Student: The target is YdaF, a putative bacterial ribosomal N-acetyltransferase. Its sequence is: MVQWRKIQESDLEMIMNWRMRPDITRVMFTDPVLTLDGQREWFRRIQTDPTQKHWITMVHDKPVGIASLVGIDYQNLCCKSGGYIAERQDRDFGTVIAQETGLLTAAFDILKLNRIQAEVMSNNQRVAKMLVLNGYTQEGVLRKAVYKNGEYFDVIVCSMLKEEWAAGKTRFKYNKLEIEL

The starting binder has two helices and an N-terminal tail: GSFFYVWQDDIEDLEEFLKSAEKIIKELKKIKKNSGDFDEETKKEIKEILKYFLKINKELKKEIKEE

Here is the predicted structure of the unmutated complex.
């Protein structure tokens, strides 16, 4: 059973360590050097910022990852999604699909947005392929949009619209997900 | 700082990922086989869910072949 819950202050050290894992940072836009005090400041900011939502993904009461909607734009009704499953042994197909289902449900059914966007680095193309298989449309490639560690990466841009979610929603019913707002 | 979240699927062993998908498909086929007493809307939903997972499984097998 996959559930989402809000981030608690007691999660911050775990989240900090997750985000600095080499296999996580390799496919993210930045390679941060995080501190616990920095995480506490981030935690304080997100408590009152309506443009971002973050959840801990739980499997059988084990925290396994983080899922987020960011850049939530209430005028244009759009957002960007992101997330990861931290440890390799937790990255099974059912959990991956449940996390994606949760992001779509939160954006379209709960927040009533019109568009969700995913931005995928070119060294992580399997995620872009999975998004398309889940009903996203690849809109383009932002050439050399990210520079890190002496190398440029392209960014693959995928999106899904509210009407596409509504039309394809039944295929996601297998993965029941409880979300705290 | 600016902070982008990217949905990550860092699969070191696509075969292990495929095994977990095949387990779900096996469960769905069992549910479909035992669905005779379900109403028609529920039977239709089970068929749609199974069709979706079969499509994903086919694409995962294709990814393994291309690796």
């Amino acid at each position: 059973m996959v559930q989402w819950r809000k981030i608690q202050e007691s999660d911050l050290e775990m989240i900090m360590n997750w985000r600095m894992r080499p296999d996580i940072t390799r496919v993210m836009f930045t390679d941060p050097v995080l501190t616990l005090d920095g995480q506490r400041e981030w935690f304080r900011r997100i408590q009152t910022d309506p443009t971002q939502k973050h959840w801990i993904t739980m499997v059988h009461d084990k925290p396994v990852g983080i899922a987020s909607l960011v850049g939530i734009d209430y005028q244009n009704l759009c957002c960007k999604s992101g997330g990861y499953i931290a440890e390799r042994q937790d990255r099974d197909f059912g959990t991956v699909i449940a996390q994606e289902t949760g992001l779509l449900t939160a954006a379209f059914d709960i927040l009533k947005l019109n568009r969700i966007q995913a931005e995928v680095m070119s060294n992580n193309q399997r995620v872009a392929k999975m998004l398309v298989l889940n009903g996203y449309t690849q809109e383009g490639v932002l050439r050399k949009a990210v520079y890190k560690n002496g190398e440029y990466f392209d960014v693959i841009v995928c999106s899904m619209l509210k009407e596409e979610w509504a039309a394809g929603k039944t295929r996601f019913k297998y993965n029941k997900l409880e979300i705290e707002l | 700082g600016s902070f982008f979240y990217v949905w990550q699927d860092d699969i070191e062993d696509l075969e292990e990922f495929l095994k977990s998908a095949e387990k779900i498909i096996k469960e769905l086929k069992k549910i479909k086989k035992n669905s005779g007493d379900f109403d028609e809307e529920t039977k239709k939903e089970i068929k749609e869910i199974l069709k979706y997972f079969l499509k994903i499984n086919k694409e995962l097998k294709k990814e393994i072949k291309e690796e």

What is the site like?

Tutor: It is mostly helical, with some strands and loops. The target offers hydrophobic F93, V127, L133 and Y174, alongside basic R88, R126 and K173. All structures and binding outcomes here are predictions, with no measured affinities behind them. Each trial edits the reference, the best binder so far.

Student: What happens with D10E, K55R and E63Q?

Tutor: Predicted affinity decreases, and the variant has no reliable pose. The binder's D10 had no stable contact, and K55 only grazed target L133. E63 formed a salt bridge with target K129, which neutral glutamine cannot keep. That may be the cost, though the edits are not separated.

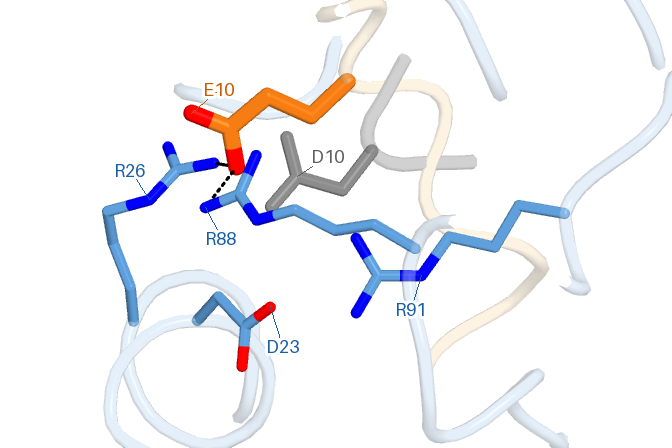
D10E near target R26, R88 and R91, with the old side chain gray, the new one orange and target residues blue. Throughout, dashed lines are the polar contacts of just the one model drawn; the discussion ignores those that don't recur across predictions.

Student: And Q8T with E48N?

Tutor: The pair is predicted to be harmful, leaving the binder's placement uncertain. Its Q8 brushed target R91, while E48 rested against target T170. Both replacements are shorter, but these contacts do little to explain the loss.

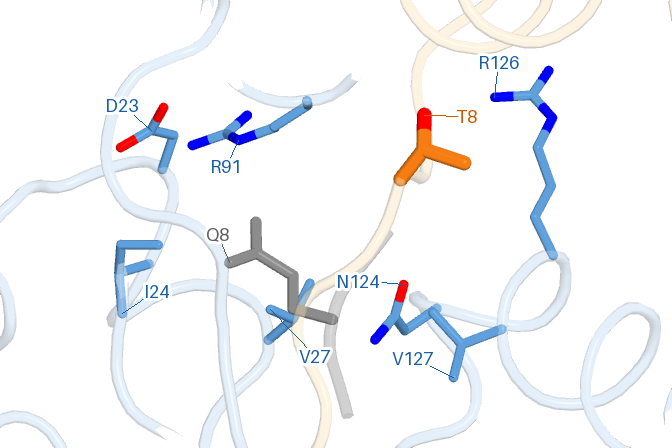
Q8T, overlaid on the reference pose, near target R91 and R126.

Student: What about D10R and E59A?

Tutor: They are expected to reduce affinity, and no dependable pose emerges. Alanine removes most of the binder side chain that lay against target L133. Arginine at position 10 may also be unwelcome near the target's own arginines.

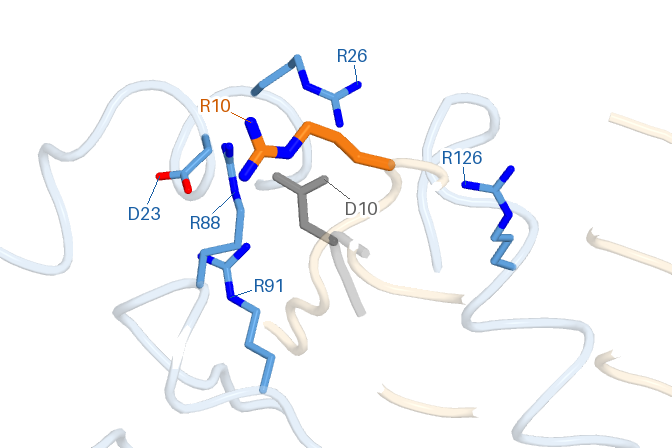
D10R, overlaid on the reference pose, near target R26, R88 and R91.

Student: How do I24D and F53Y fare?

Tutor: Predicted affinity increases, so both enter the reference. The binder's D24 still meets target Y174, and Y53 keeps its ring against target F93 and Y174. Nearby, binder I49 gains contact with target T170, and binder Y52 with target N134 and F172. The second helix may sit more snugly, but neither edit can be credited alone.

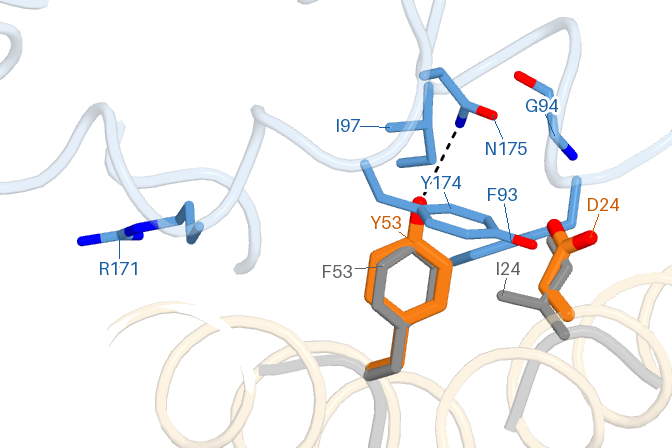
F53Y and I24D beside target F93, Y174 and N175.

Student: What do W7I and L28N do?

Tutor: Predicted affinity decreases sharply, with no trustworthy pose. The binder's W7 covered target R126, V127 and M130, and its L28 leaned on target Y174. Shrinking one and making the other polar plausibly costs hydrophobic contact in separate places.

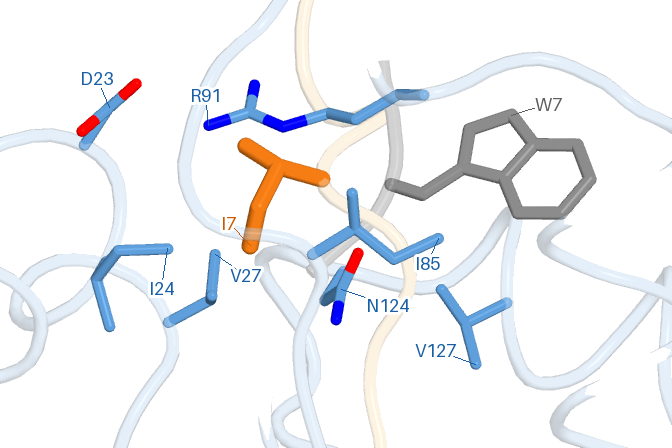
W7I near target V27, N124 and V127.

Student: And F3Y, V6Y and D13E?

Tutor: These are predicted to be helpful and are all carried forward. Binder position 3 moves from around target M28 and G83 to a hydrophobic patch including L103, V127 and L131, and hydrogen-bonds to target E100. Tyrosine suits such a mix of nonpolar and polar partners. Binder Y6 only skims target I85 and R91, whereas V6 lay against target I24 and Y84. On the first helix, E13 trades a salt bridge with target R88 for one with R91, and binder E16 now pairs with R88.

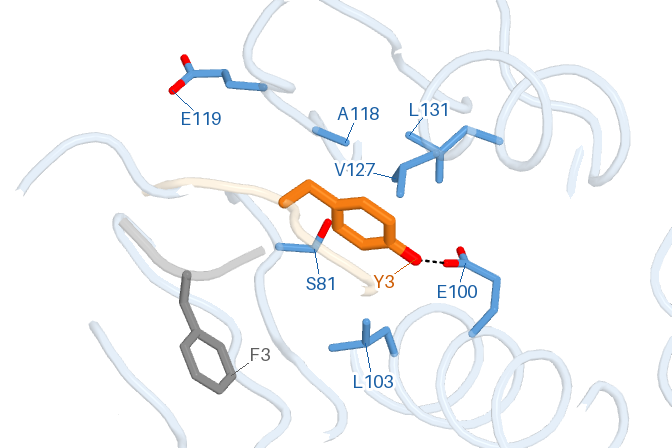
F3Y, with the old binder overlaid on the new pose, near target E100, L103 and L131.

Student: What comes of L28R and L60R?

Tutor: They are expected to reduce affinity greatly, and the pose becomes unreliable. The binder's L28 touched target Y174, and its L60 touched target K129 and L133. Both hydrophobic contacts give way to positive charges near target lysines, a likely mismatch.

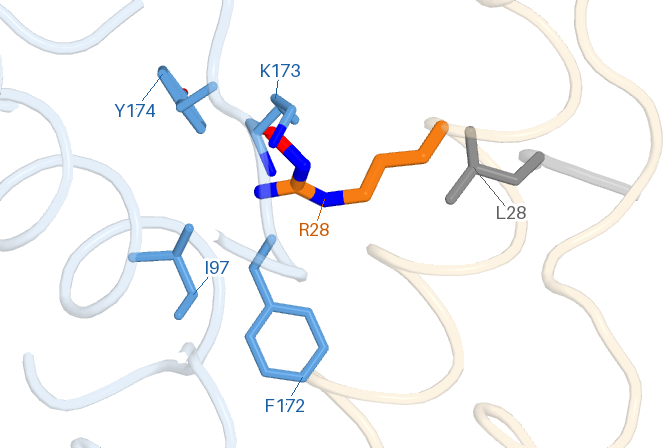
L28R near target F172, K173 and Y174.

Student: How about Y5A and D9E?

Tutor: Together they are predicted to be harmless, with no clear gain, so the reference stays. Binder position 5 leaves target V96 and Q99 for Y84. The longer E9 forms a salt bridge and a backbone hydrogen bond with target R126, which D9 hardly reached. Gains may offset the lost ring.

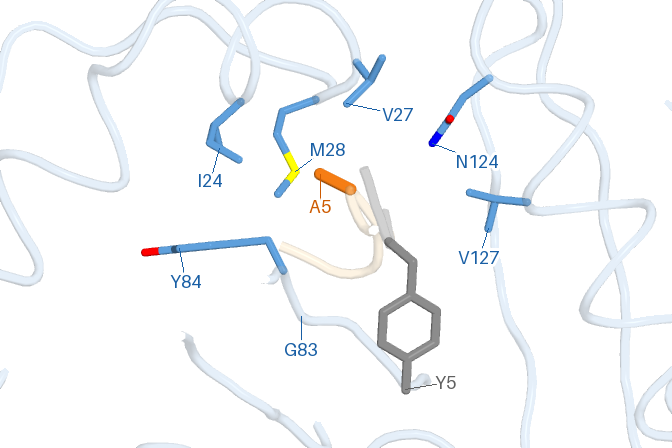
Y5A near target G83, Y84 and V127.

Student: And F4M with E67W?

Tutor: Predicted affinity is essentially unchanged, and neither is kept. The binder's M4 retains the backbone hydrogen bond to target G83, which needs no particular side chain, and rests on target V27 instead of Y84. W67 replaces a salt bridge to target R126 with packing, suggesting that this bridge is dispensable.

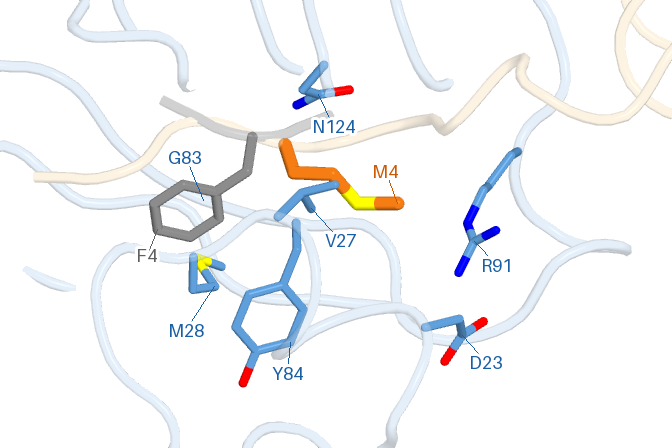
F4M near target V27, G83 and Y84.

Student: What follows from W7F and Y52T?

Tutor: The combination is predicted to be harmful. Binder position 7 shifts from target R126 to R26. The binder's Y52 hydrogen-bonded to target N134 and lay against R171 and F172; threonine, probably too short, makes only glancing contact. The salt bridge from binder E45 to target K173 also disappears.

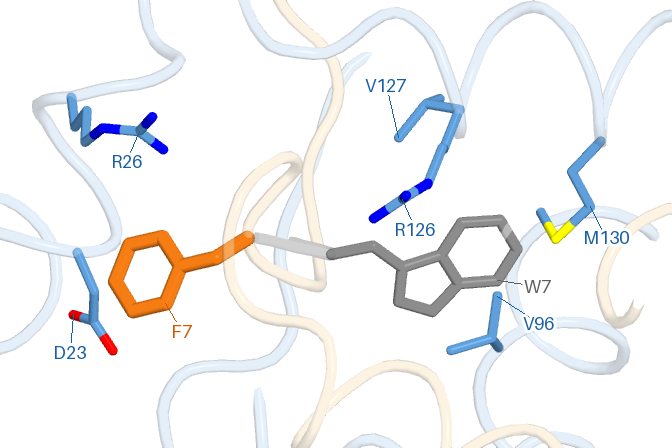
W7F near target R26, R126 and V127.

Student: What about Y52L and K65A?

Tutor: Predicted affinity decreases. Binder position 65 has no lasting target contact either way, which points toward position 52. Leucine cannot hydrogen-bond to target N134 through its side chain, and loses contact with target R171 and F172. Binder Y53 also comes away from target Y174.

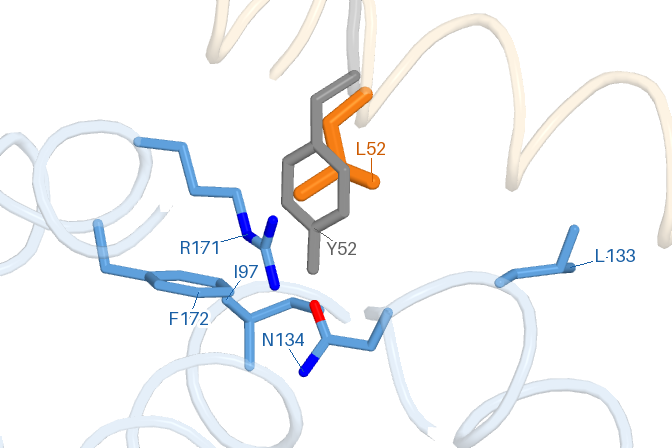
Y52L near target N134, R171 and F172.

Student: And F4W with Y52H?

Tutor: They are expected to enhance affinity greatly, and both join the reference. Where binder F4 lay on target G83 and Y84, the larger W4 settles against target E100, L103, V127 and L131, the patch Y3 had used. Binder H52 keeps the hydrogen bond to target N134 and the packing on R171 and F172, and adds hydrogen bonds to the backbone of L133 and R171. A polar ring seems to offer what threonine and leucine lack, though either edit could supply the gain.

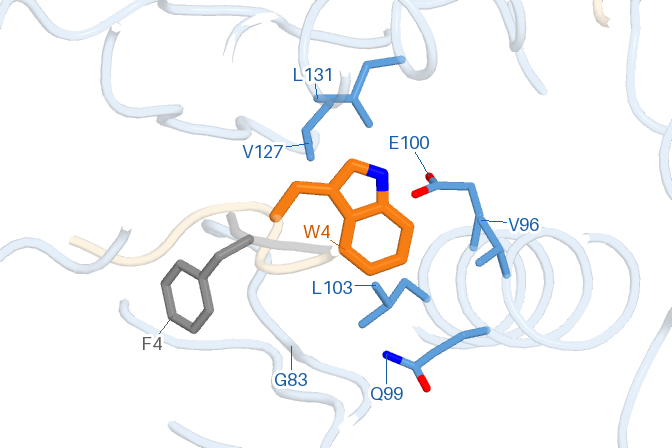
F4W near target E100, L103, V127 and L131.

Student: How do S2G and A21L compare?

Tutor: Predicted affinity holds about level, so the reference stands. The binder loses S2's hydrogen bond to the backbone of target S81, and G2 just brushes target M28 and F29. Binder L21 meets target F93 as alanine did, so extra bulk brings no evident benefit.

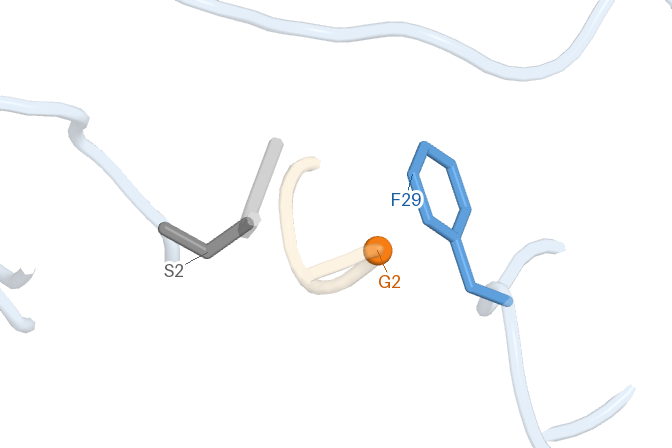
S2G, with the old binder overlaid on the new pose, near target F29.

Student: What happens with D10L and L28N?

Tutor: The pair is predicted to be very harmful, with no credible pose. In this reference, binder D10 forms a salt bridge with target R88, which leucine cannot make. Asparagine again replaces the binder leucine against target Y174. Every trial altering L28 brings a large predicted loss, although always with another edit.

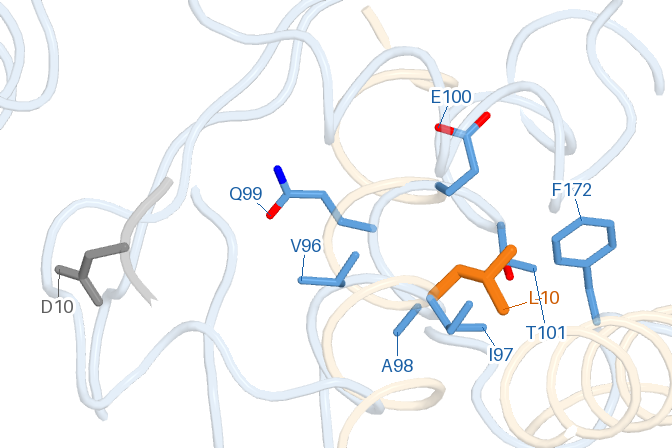
D10L, overlaid on the reference pose, near target V96, I97 and E100.

Student: And E45N, I49Y and E63D?

Tutor: Predicted affinity decreases steeply. Binder N45 loses the salt bridge to target K173, while D63 keeps those to target R126 and K129. The bulkier Y49 spreads across target T170 through Y174, but binder D24 loses target Y174, binder E48 loses T170, and binder H52 loses its hydrogen bond to R171. The new ring may crowd its neighbors.

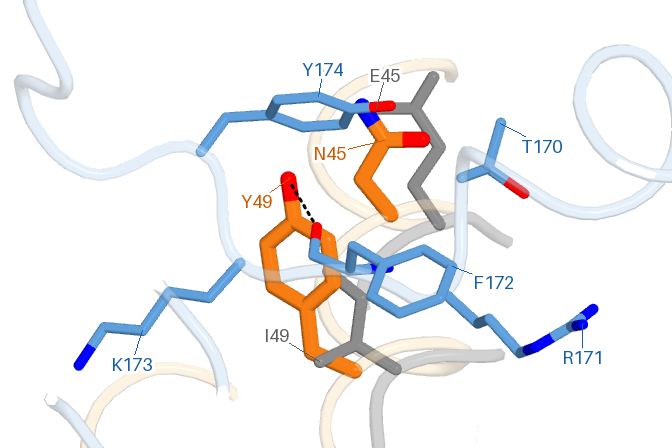
I49Y and E45N beside target T170, R171, K173 and Y174.

Student: Which design is best overall?

Tutor: The one carrying F3Y, F4W, V6Y, D13E, I24D, Y52H and F53Y. Its modelled interface is confident, and its predicted affinity is far above the start's: GSYWYYWQDDIEELEEFLKSAEKDIKELKKIKKNSGDFDEETKKEIKEILKHYLKINKELKKEIKEE

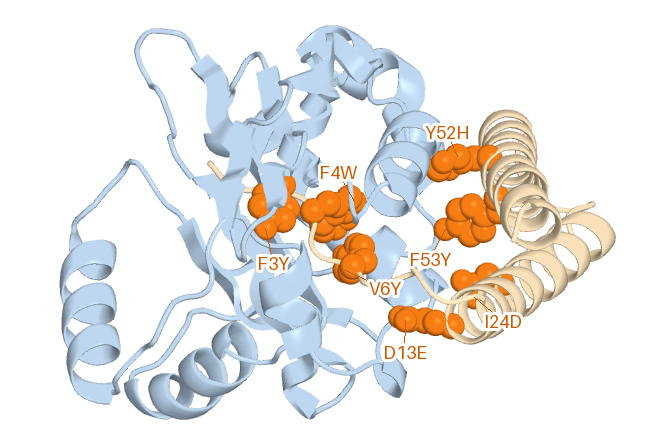
The final complex, with the target pale blue, the binder pale orange and side chains differing from the start as orange spheres.

Student: What does this target want from a binder?

Tutor: The predictions favor a large aromatic in the binder's tail, W4, against target L103, V127 and L131. They favor a polar ring at binder position 52, with histidine hydrogen-bonding around target N134 and R171. Binder F17, Y53 and I56 cover target F93, while L28 and I49 provide aliphatic contact with target Y174. Acidic binder residues at 10, 13, 16, 45 and 63 complement target R88, R91, K173, R126 and K129.

They disfavor polar or charged replacements for binder L28, threonine or leucine at 52, extra bulk at 49, and removing acids or adding arginines near the target's basic residues. Since every trial combines edits, each single-position preference remains an inference.